# Fitting a minibinder to a LysR family regulator

How does a small protein cover an oily surface without stranding the polar groups scattered through it? Burying hydrocarbon is favorable, but a charge or amide stripped of water needs a new partner. That was the problem posed by our target, a LysR family transcriptional regulator from Xenorhabdus griffiniae, whose largely helical site mixed leucines and isoleucines with polar and charged side chains.

The target sequence was: QYSLKIVNFMLSHINGVVMILSKKINHFFSVVECGSFKNASKRIHISPPALCKSISDIEEILEVKLFNRSNKGATLTAQGENLYKYLLPIRDNVESIRSRFLQSKKKKNLK

The starting binder, with 74 residues and three helices, was: MNEKEELEELDLETLKEILEDLKRALNHFKKLLEFLEKTGLTTPKAIKFLMAPYKAVKGFYDKAKKAVIKEEKK

Predicted complex (target, then binder):
Amino acid sequence: QYSLKIVNFMLSHINGVVMILSKKINHFFSVVECGSFKNASKRIHISPPALCKSISDIEEILEVKLFNRSNKGATLTAQGENLYKYLLPIRDNVESIRSRFLQSKKKKNLK
Amino acid sequence: MNEKEELEELDLETLKEILEDLKRALNHFKKLLEFLEKTGLTTPKAIKFLMAPYKAVKGFYDKAKKAVIKEEKK
Repeated sequence: QYSLKIVNFMLSHINGVVMILSKKINHFFSVVECGSFKNASKRIHISPPALCKSISDIEEILEVKLFNRSNKGATLTAQGENLYKYLLPIRDNVESIRSRFLQSKKKKNLK
Repeated sequence: MNEKEELEELDLETLKEILEDLKRALNHFKKLLEFLEKTGLTTPKAIKFLMAPYKAVKGFYDKAKKAVIKEEKK
């Protein structure tokens, strides 16, 4: 059940497994990095209303406000800063896993 | 991506590095959960939202670790 072949099969689908950090959390990161809902929605190719709903869903689940919203953009609240601080290392480790898997796949394809 | 390509094995050393990344991610999840508990942001929905990804990563880590240990004994 836990042979190396089974583990490697599971890793070949790592996009599904590692994306469990949810689309909504990735949307949160995009707004933080872009500084506005408008720019983030353009980068990730969804409508601004869909992005706003995605963030509002997180805020509703956690019962906090994550962003101060204005015509000039979006900035983190104190709770948003804490969430970002704790989520960022998780995202970094997840991306490292993804990078290692993709590098292994590229080496196979180049040979 | 087809099934034949999905059967390509990662080498053992790369898998061990992925396991260390998974371990670090789990430790940071634990810190996040502890922070939420201390600050009172622990509604059942909030806990469930964060526990689901934690459990998924931990399940994968546990399975991968067992497979590595078994392979090293060969």

Every structure and outcome here was a prediction, with no binding measurement behind it. At each step, a script made changes to the best binder so far, which we will call the incumbent.

## p.Lys4Glu, p.Leu10Ile and p.Ile18Leu

Carrying p.Lys4Glu, p.Leu10Ile and p.Ile18Leu, the binder was predicted to attach less firmly than the starting design. Its loop residue 10 traded target Leu11 and Phe101 for Val7, and the binder moved. Binder position 18 kept its partners, while position 4 had none. The loop was a plausible culprit, but was not tested separately.

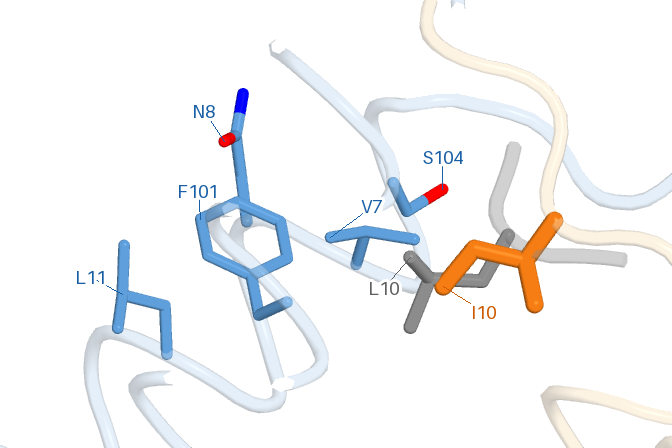
Here is p.Leu10Ile near target Val7, Leu11 and Phe101, with the old side chain gray, the new one orange and target residues blue. Throughout, dashed lines are the polar contacts of just the one model drawn; a bond that most other predictions lack is treated as absent in the text.

## p.Phe29Ser

For p.Phe29Ser, the computation gave weaker binding. From the binder's second helix, phenylalanine had bridged target Leu21 and Ile90, whereas serine only grazed Ile90. Contacts with target Ile20 also disappeared. A small hydroxyl group probably could not replace that much nonpolar surface.

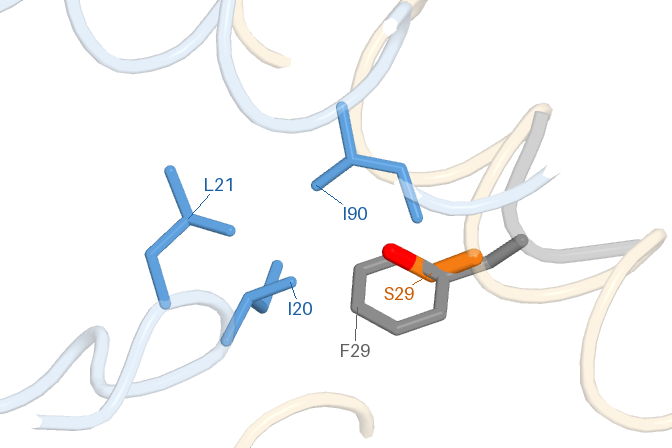
The change p.Phe29Ser is shown with target Ile20, Leu21 and Ile90.

## p.Leu32Ala and p.Ala56Ile

If tested, p.Leu32Ala with p.Ala56Ile was expected to fall behind the incumbent. Binder Leu32 had rested against target Tyr86 and Leu87, but alanine scarcely reached Tyr86. In the third helix, the bulkier residue 56 lost target Ile20. Either loss of hydrophobic contact could have mattered.

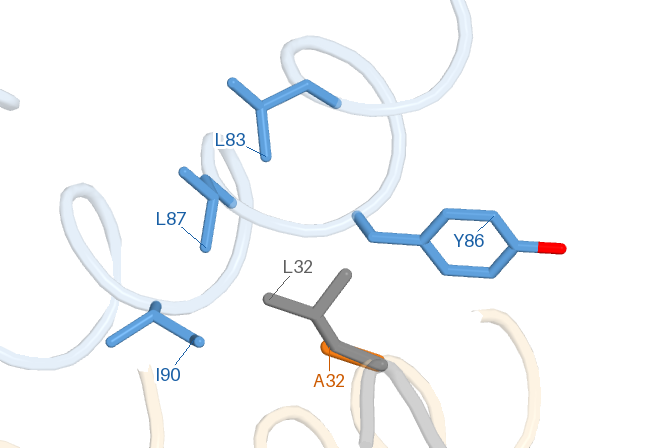
Target Leu83, Tyr86, Leu87 and Ile90 are drawn around p.Leu32Ala.

## p.Leu32Phe and p.Phe35Trp

Modeling suggested that, with p.Leu32Phe and p.Phe35Trp, the binder lost affinity. Its residue 32 kept target Tyr86 but exchanged Leu87 for Leu83, while residue 35 stayed on target Asn82 and Tyr86. The binder shifted, gaining hydrogen bonds but losing contacts with target Leu21, Ile25 and Val64. The larger rings may have crowded this patch.

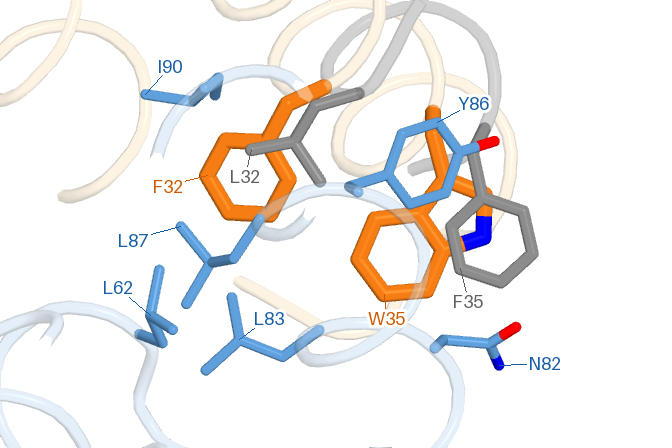
Both p.Leu32Phe and p.Phe35Trp appear beside target Asn82, Leu83, Tyr86 and Leu87.

## p.Pro53Asp

Next came p.Pro53Asp, and the verdict was a predicted gain. In the binder's third helix, proline had leaned on target Ile20. Aspartate instead met Leu21 and Ser22 in the same target loop and hydrogen-bonded to the Ser22 backbone. Loops often leave backbone amides free for a carboxylate, which may explain the benefit, although removing proline could also have helped the helix. This design became the incumbent.

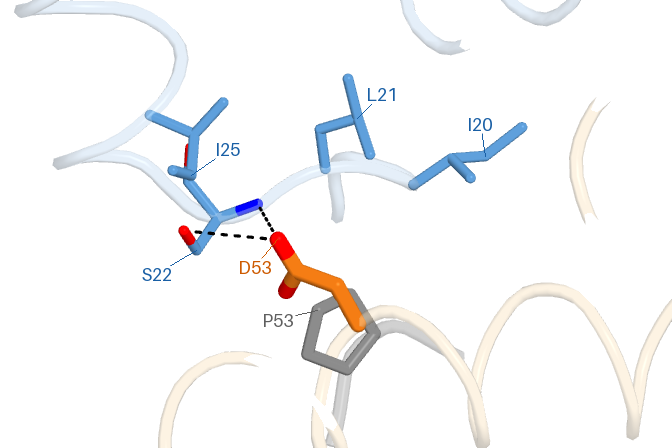
The change p.Pro53Asp is shown with target Ile20, Leu21, Ser22 and Ile25.

## p.Phe60Gln

With p.Phe60Gln, the binder was predicted to attach far less firmly. Its third-helix phenylalanine had covered target Met10, Leu11 and Ile14. Glutamine merely brushed Met10, His13 and Ile14, and the binder repositioned. In this incumbent, the ring apparently served as a hydrophobic anchor.

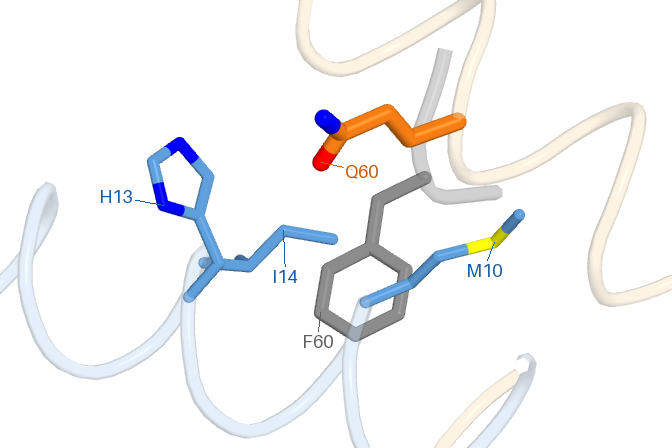
Target Met10, His13 and Ile14 accompany p.Phe60Gln, with the old binder laid onto the new pose.

## p.Asp11Glu, p.Leu32Ala and p.Asp53Gln

Computed binding for p.Asp11Glu, p.Leu32Ala and p.Asp53Gln was far weaker. The binder could not be placed reliably, so there were no new contacts to interpret. Its Asp11 had only skimmed target Ser104, making the loss of Leu32's packing and Asp53's hydrogen bond the likelier, though unproven, causes.

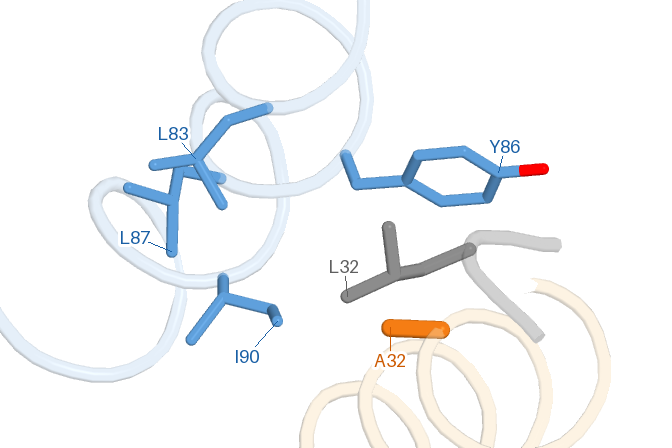
Here p.Leu32Ala appears with target Leu83, Tyr86, Leu87 and Ile90.

## p.Leu10Thr, p.Ile18Phe and p.Asp21Ile

In a test, p.Leu10Thr, p.Ile18Phe and p.Asp21Ile together were expected to trail the incumbent by a wide margin. Binder position 10 remained peripheral, and Phe18 added target Met10 and Phe101. However, binder residue 21 lost its salt bridge to target Arg100, and the pose changed. Extra hydrocarbon may have been poor compensation for that charge pair.

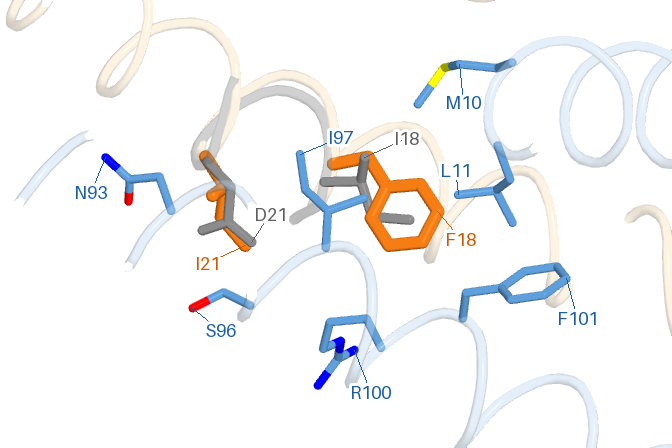
The changes p.Ile18Phe and p.Asp21Ile are shown with target Met10, Asn93, Ile97, Arg100 and Phe101.

## p.Lys70Glu

Modeling suggested that the binder roughly retained its affinity after p.Lys70Glu. Neither side chain, late in the third helix, engaged the target consistently, which probably made the charge reversal harmless. The change was not kept.

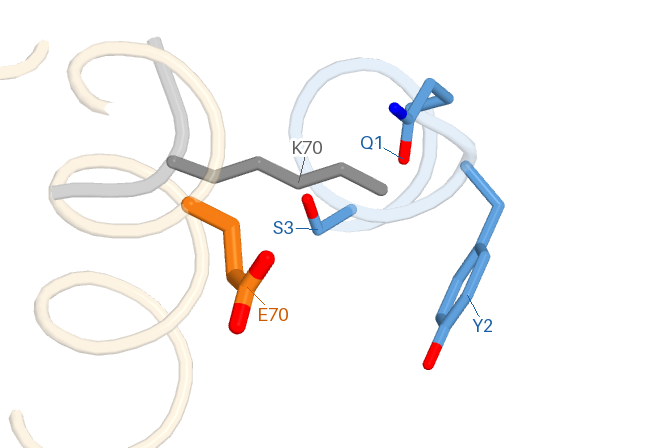
Target Gln1, Tyr2 and Ser3 are drawn with p.Lys70Glu.

## p.Glu9Ile and p.Ala25Gln

For p.Glu9Ile with p.Ala25Gln, the predicted verdict was a loss. Binder Gln25 pressed against target Ile90 and hydrogen-bonded to Asn93, both of which alanine had hardly reached. But binder residue 9 lost its backbone hydrogen bond to target Lys108, and binder Ile18 and Leu22 left target Ile97. Those losses seemingly outweighed the new bond.

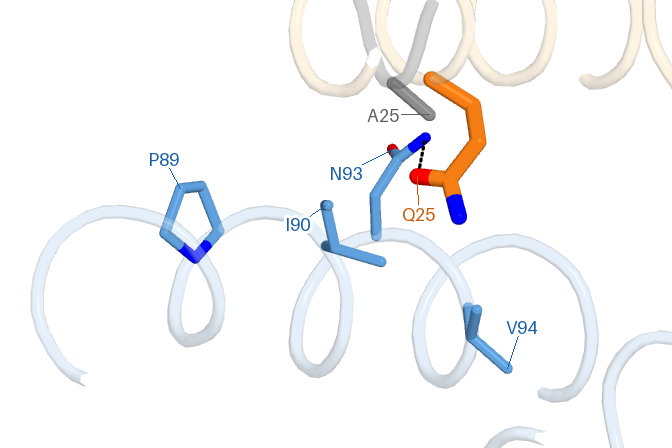
Here p.Ala25Gln appears with target Pro89, Ile90, Asn93 and Val94.

## p.Ala64Asp

Carrying p.Ala64Asp, the binder was expected to hold on less firmly. Its third-helix alanine had lightly touched target Val7. Aspartate lay against target Met10, while binder Phe60 lost target Ile14. Putting a carboxylate beside nonpolar side chains probably cost hydration without supplying a partner.

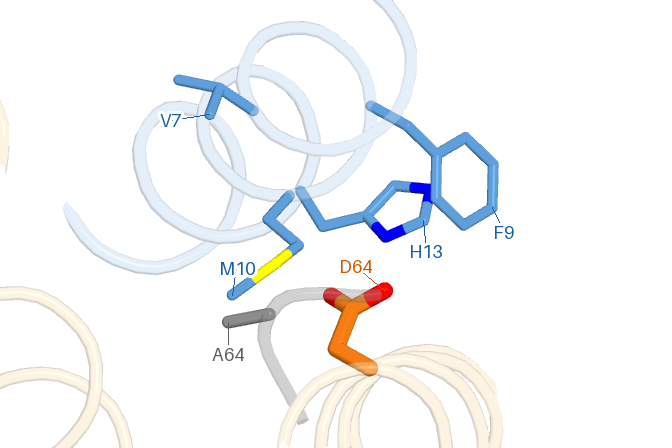
The change p.Ala64Asp is shown with target Val7, Phe9, Met10 and His13.

## p.Lys31Pro and p.Leu41Ile

The computation for p.Lys31Pro with p.Leu41Ile gave tighter binding. In the binder's loop, Ile41 kept target Val64 and added Leu62, while binder Phe49 picked up target Ile58. Proline, usually awkward within a helix, met target Tyr86 as lysine had. Better hydrophobic fit was a reasonable explanation, but this step could not divide the credit. Both changes were carried forward.

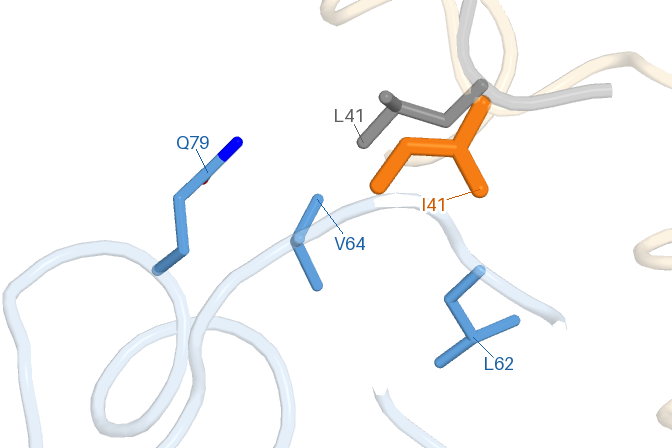
Target Leu62, Val64 and Gln79 are drawn around p.Leu41Ile.

## p.Phe35Met, p.Phe60Gln and p.Ala64Val

If tested, p.Phe35Met, p.Phe60Gln and p.Ala64Val together were expected to come out ahead of the incumbent. Binder Met35 preserved the contacts with target Asn82 and Tyr86. Binder Gln60 kept target Ile20 but released Met10, and residue 64 moved its faint contact from target Val7 to Met10 as the binder resettled.

Recall that p.Phe60Gln alone had brought a large predicted loss. Its effect apparently depended on the surrounding sequence, though the contacts did not explain this gain. All three changes entered the incumbent.

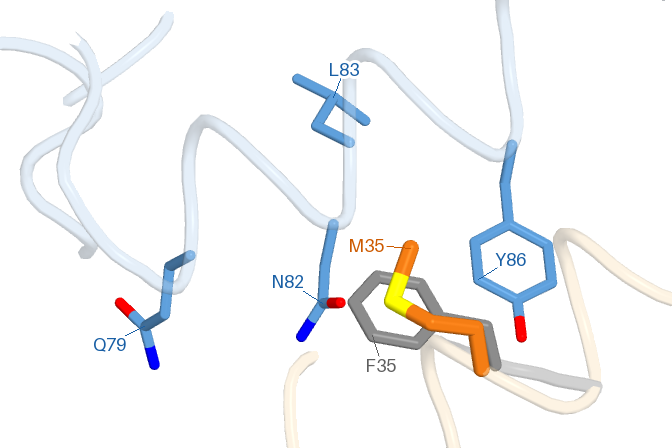
Here p.Phe35Met appears with target Gln79, Asn82, Leu83 and Tyr86.

## p.Lys4Ala and p.Ile18Val

With p.Lys4Ala and p.Ile18Val, modeled affinity stayed about the same. Binder position 4 again had no partner, and the shorter Val18 held target Ile97 but not Arg100. New contacts with target Asn8 and Phe9 may have offset that and a lost salt bridge to Lys108. The incumbent stood.

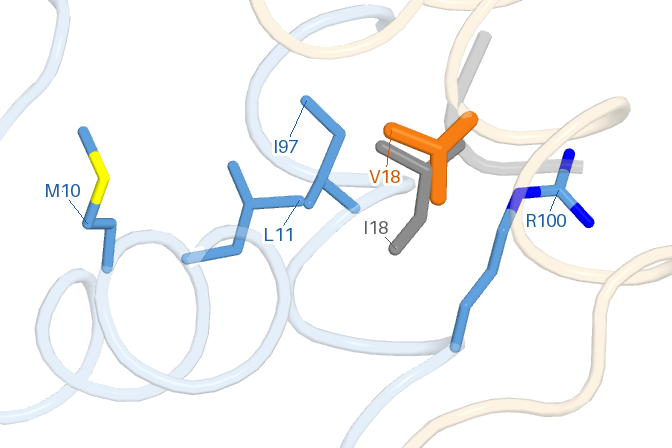
The change p.Ile18Val is shown with target Met10, Leu11, Ile97 and Arg100.

## p.Leu22Tyr, p.Asn27Asp and p.His28Asn

The computed verdict on p.Leu22Tyr, p.Asn27Asp and p.His28Asn was a loss. Binder Tyr22 kept target Ile97 and added Ile20, binder Asn28 added a hydrogen bond to target Asn93, and position 27 stayed out of contact. Meanwhile, binder Arg24 lost its own bond to Asn93, and binder Ala25 left target Ile90. The second helix may have swapped good interactions for poorer ones.

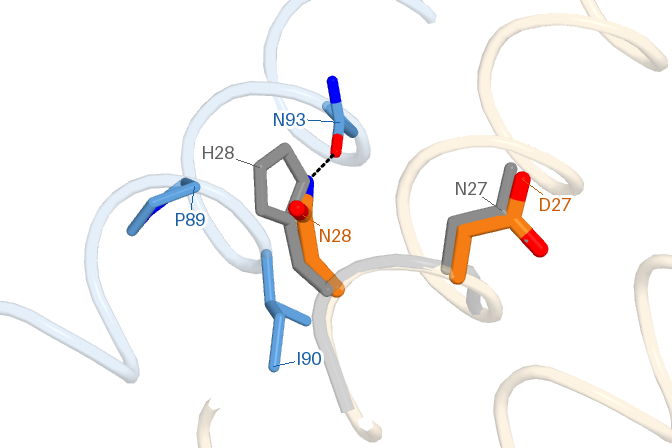
Both p.His28Asn and p.Asn27Asp appear with target Pro89, Ile90 and Asn93.

## p.Glu8Lys and p.Lys45Arg

Bearing p.Glu8Lys and p.Lys45Arg, the binder was predicted to attach about as firmly as before. Its previously free residue 8 now met target Lys5, a like charge, while Arg45 preserved the contact with target Ile61. Water may have softened the repulsion. Neither change was retained.

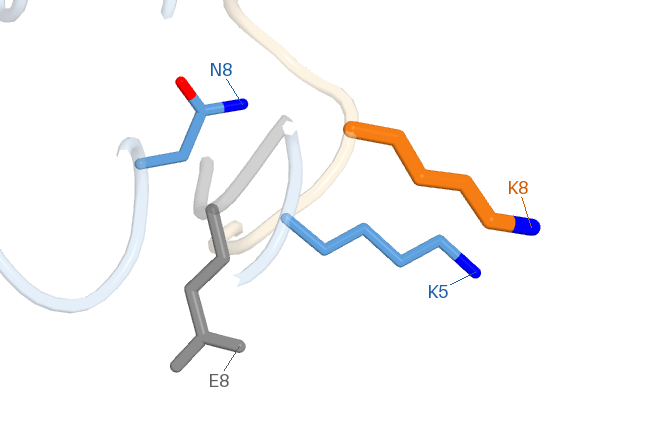
Target Lys5 and Asn8 accompany p.Glu8Lys, with the old binder laid onto the new pose.

## p.Glu8Phe and p.Asp21Glu

For p.Glu8Phe with p.Asp21Glu, computed binding was weaker. Binder Phe8 found target Leu11, Phe101 and Lys105, and the pose changed. Binder Glu21 hydrogen-bonded to target Asn93 and Ser96 instead of pairing with Arg100. The charge was conserved, but an extra methylene perhaps put it in a less useful place.

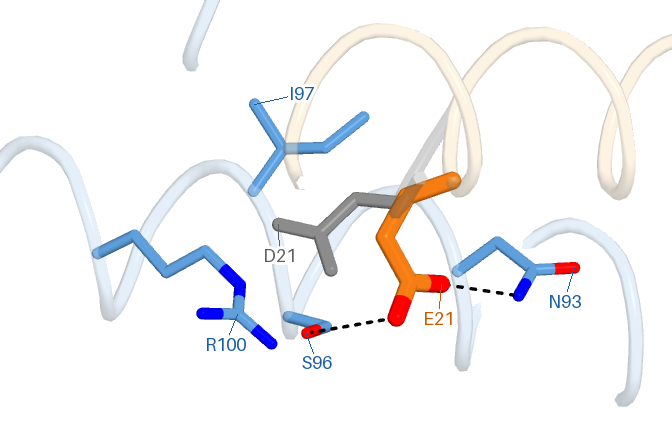
Here p.Asp21Glu appears with target Asn93, Ser96, Ile97 and Arg100.

## p.Ala25Asn and p.Pro31Val

Put to a test, p.Ala25Asn with p.Pro31Val was expected to land far behind the incumbent. Binder Val31 still met target Tyr86, and Asn25 gained a hydrogen bond to target Asn93. Yet the binder moved, its Arg24 losing a bond to Asn93 and its Asp53 one to target Ser22. As with glutamine earlier, an amide at position 25 may have needed too much room.

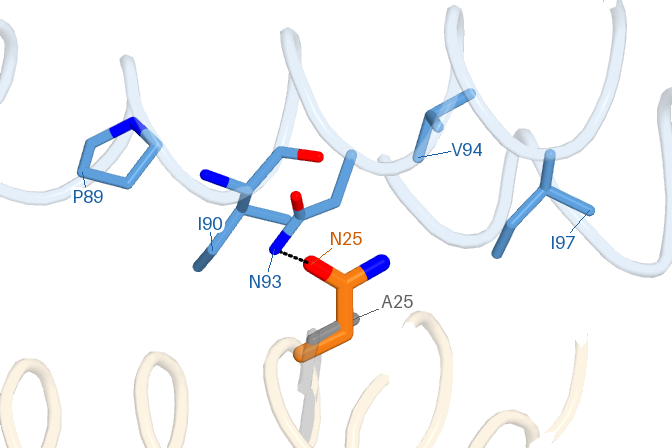
Target Pro89, Ile90, Asn93, Val94 and Ile97 are drawn around p.Ala25Asn.

## p.Pro31Ser

Modeling suggested that p.Pro31Ser cost the binder affinity. Serine still contacted target Tyr86, but binder Glu9 lost its salt bridge to target Lys108, and packing against target Ile90 and Arg100 thinned. Proline may therefore have mattered through the shape it gave the second helix.

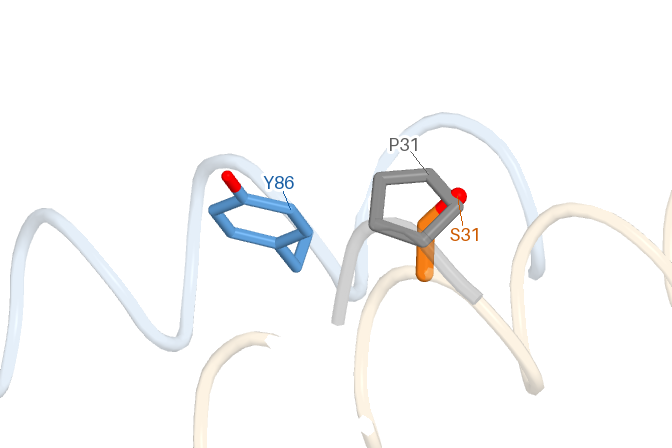
The change p.Pro31Ser is shown beside target Tyr86.

## The resulting design and what the target favored

The overall best design carried p.Lys31Pro, p.Phe35Met, p.Leu41Ile, p.Pro53Asp, p.Phe60Gln and p.Ala64Val, and was predicted to bind far better than the start.

Its sequence was: MNEKEELEELDLETLKEILEDLKRALNHFKPLLEMLEKTGITTPKAIKFLMADYKAVKGQYDKVKKAVIKEEKK

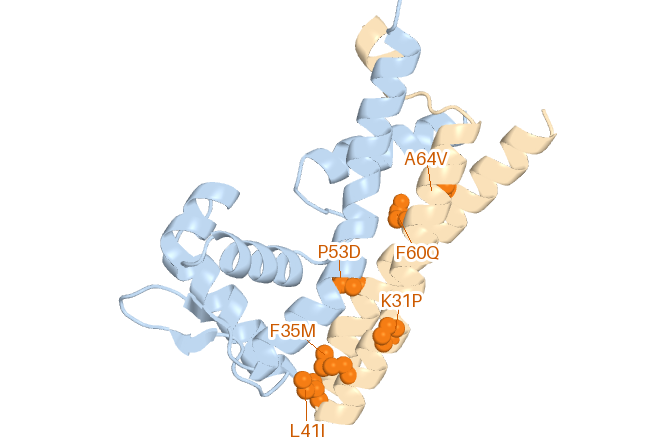
The whole final complex shows the target in pale blue, the binder in pale orange and side chains differing from the start as orange spheres.

So what did this target want? The predictions favored a nonpolar core of well-matched sizes, with binder positions 18 and 22 on target Ile97, Phe29 on target Ile90, and Leu32 and Met35 around target Tyr86. Binder Ile41 and Phe49 covered the patch formed by target Ile58, Ile61, Leu62 and Val64. They also favored well-placed carboxylates, binder Asp53 at target Ser22 and binder Asp21 at target Arg100, and proline over serine at binder position 31. Single changes supported the choices at 29, 31 and 53, while the others rested on contacts and combined changes.

The predictions discouraged serine at binder position 29, aspartate at 64, and glutamine at 60 without accompanying changes. More tentatively, they argued against resizing Leu32, replacing Asp21 or enlarging Ala25 into an amide. Above all, they favored keeping the existing packing and the salt bridge to target Arg100 over adding contacts at their expense.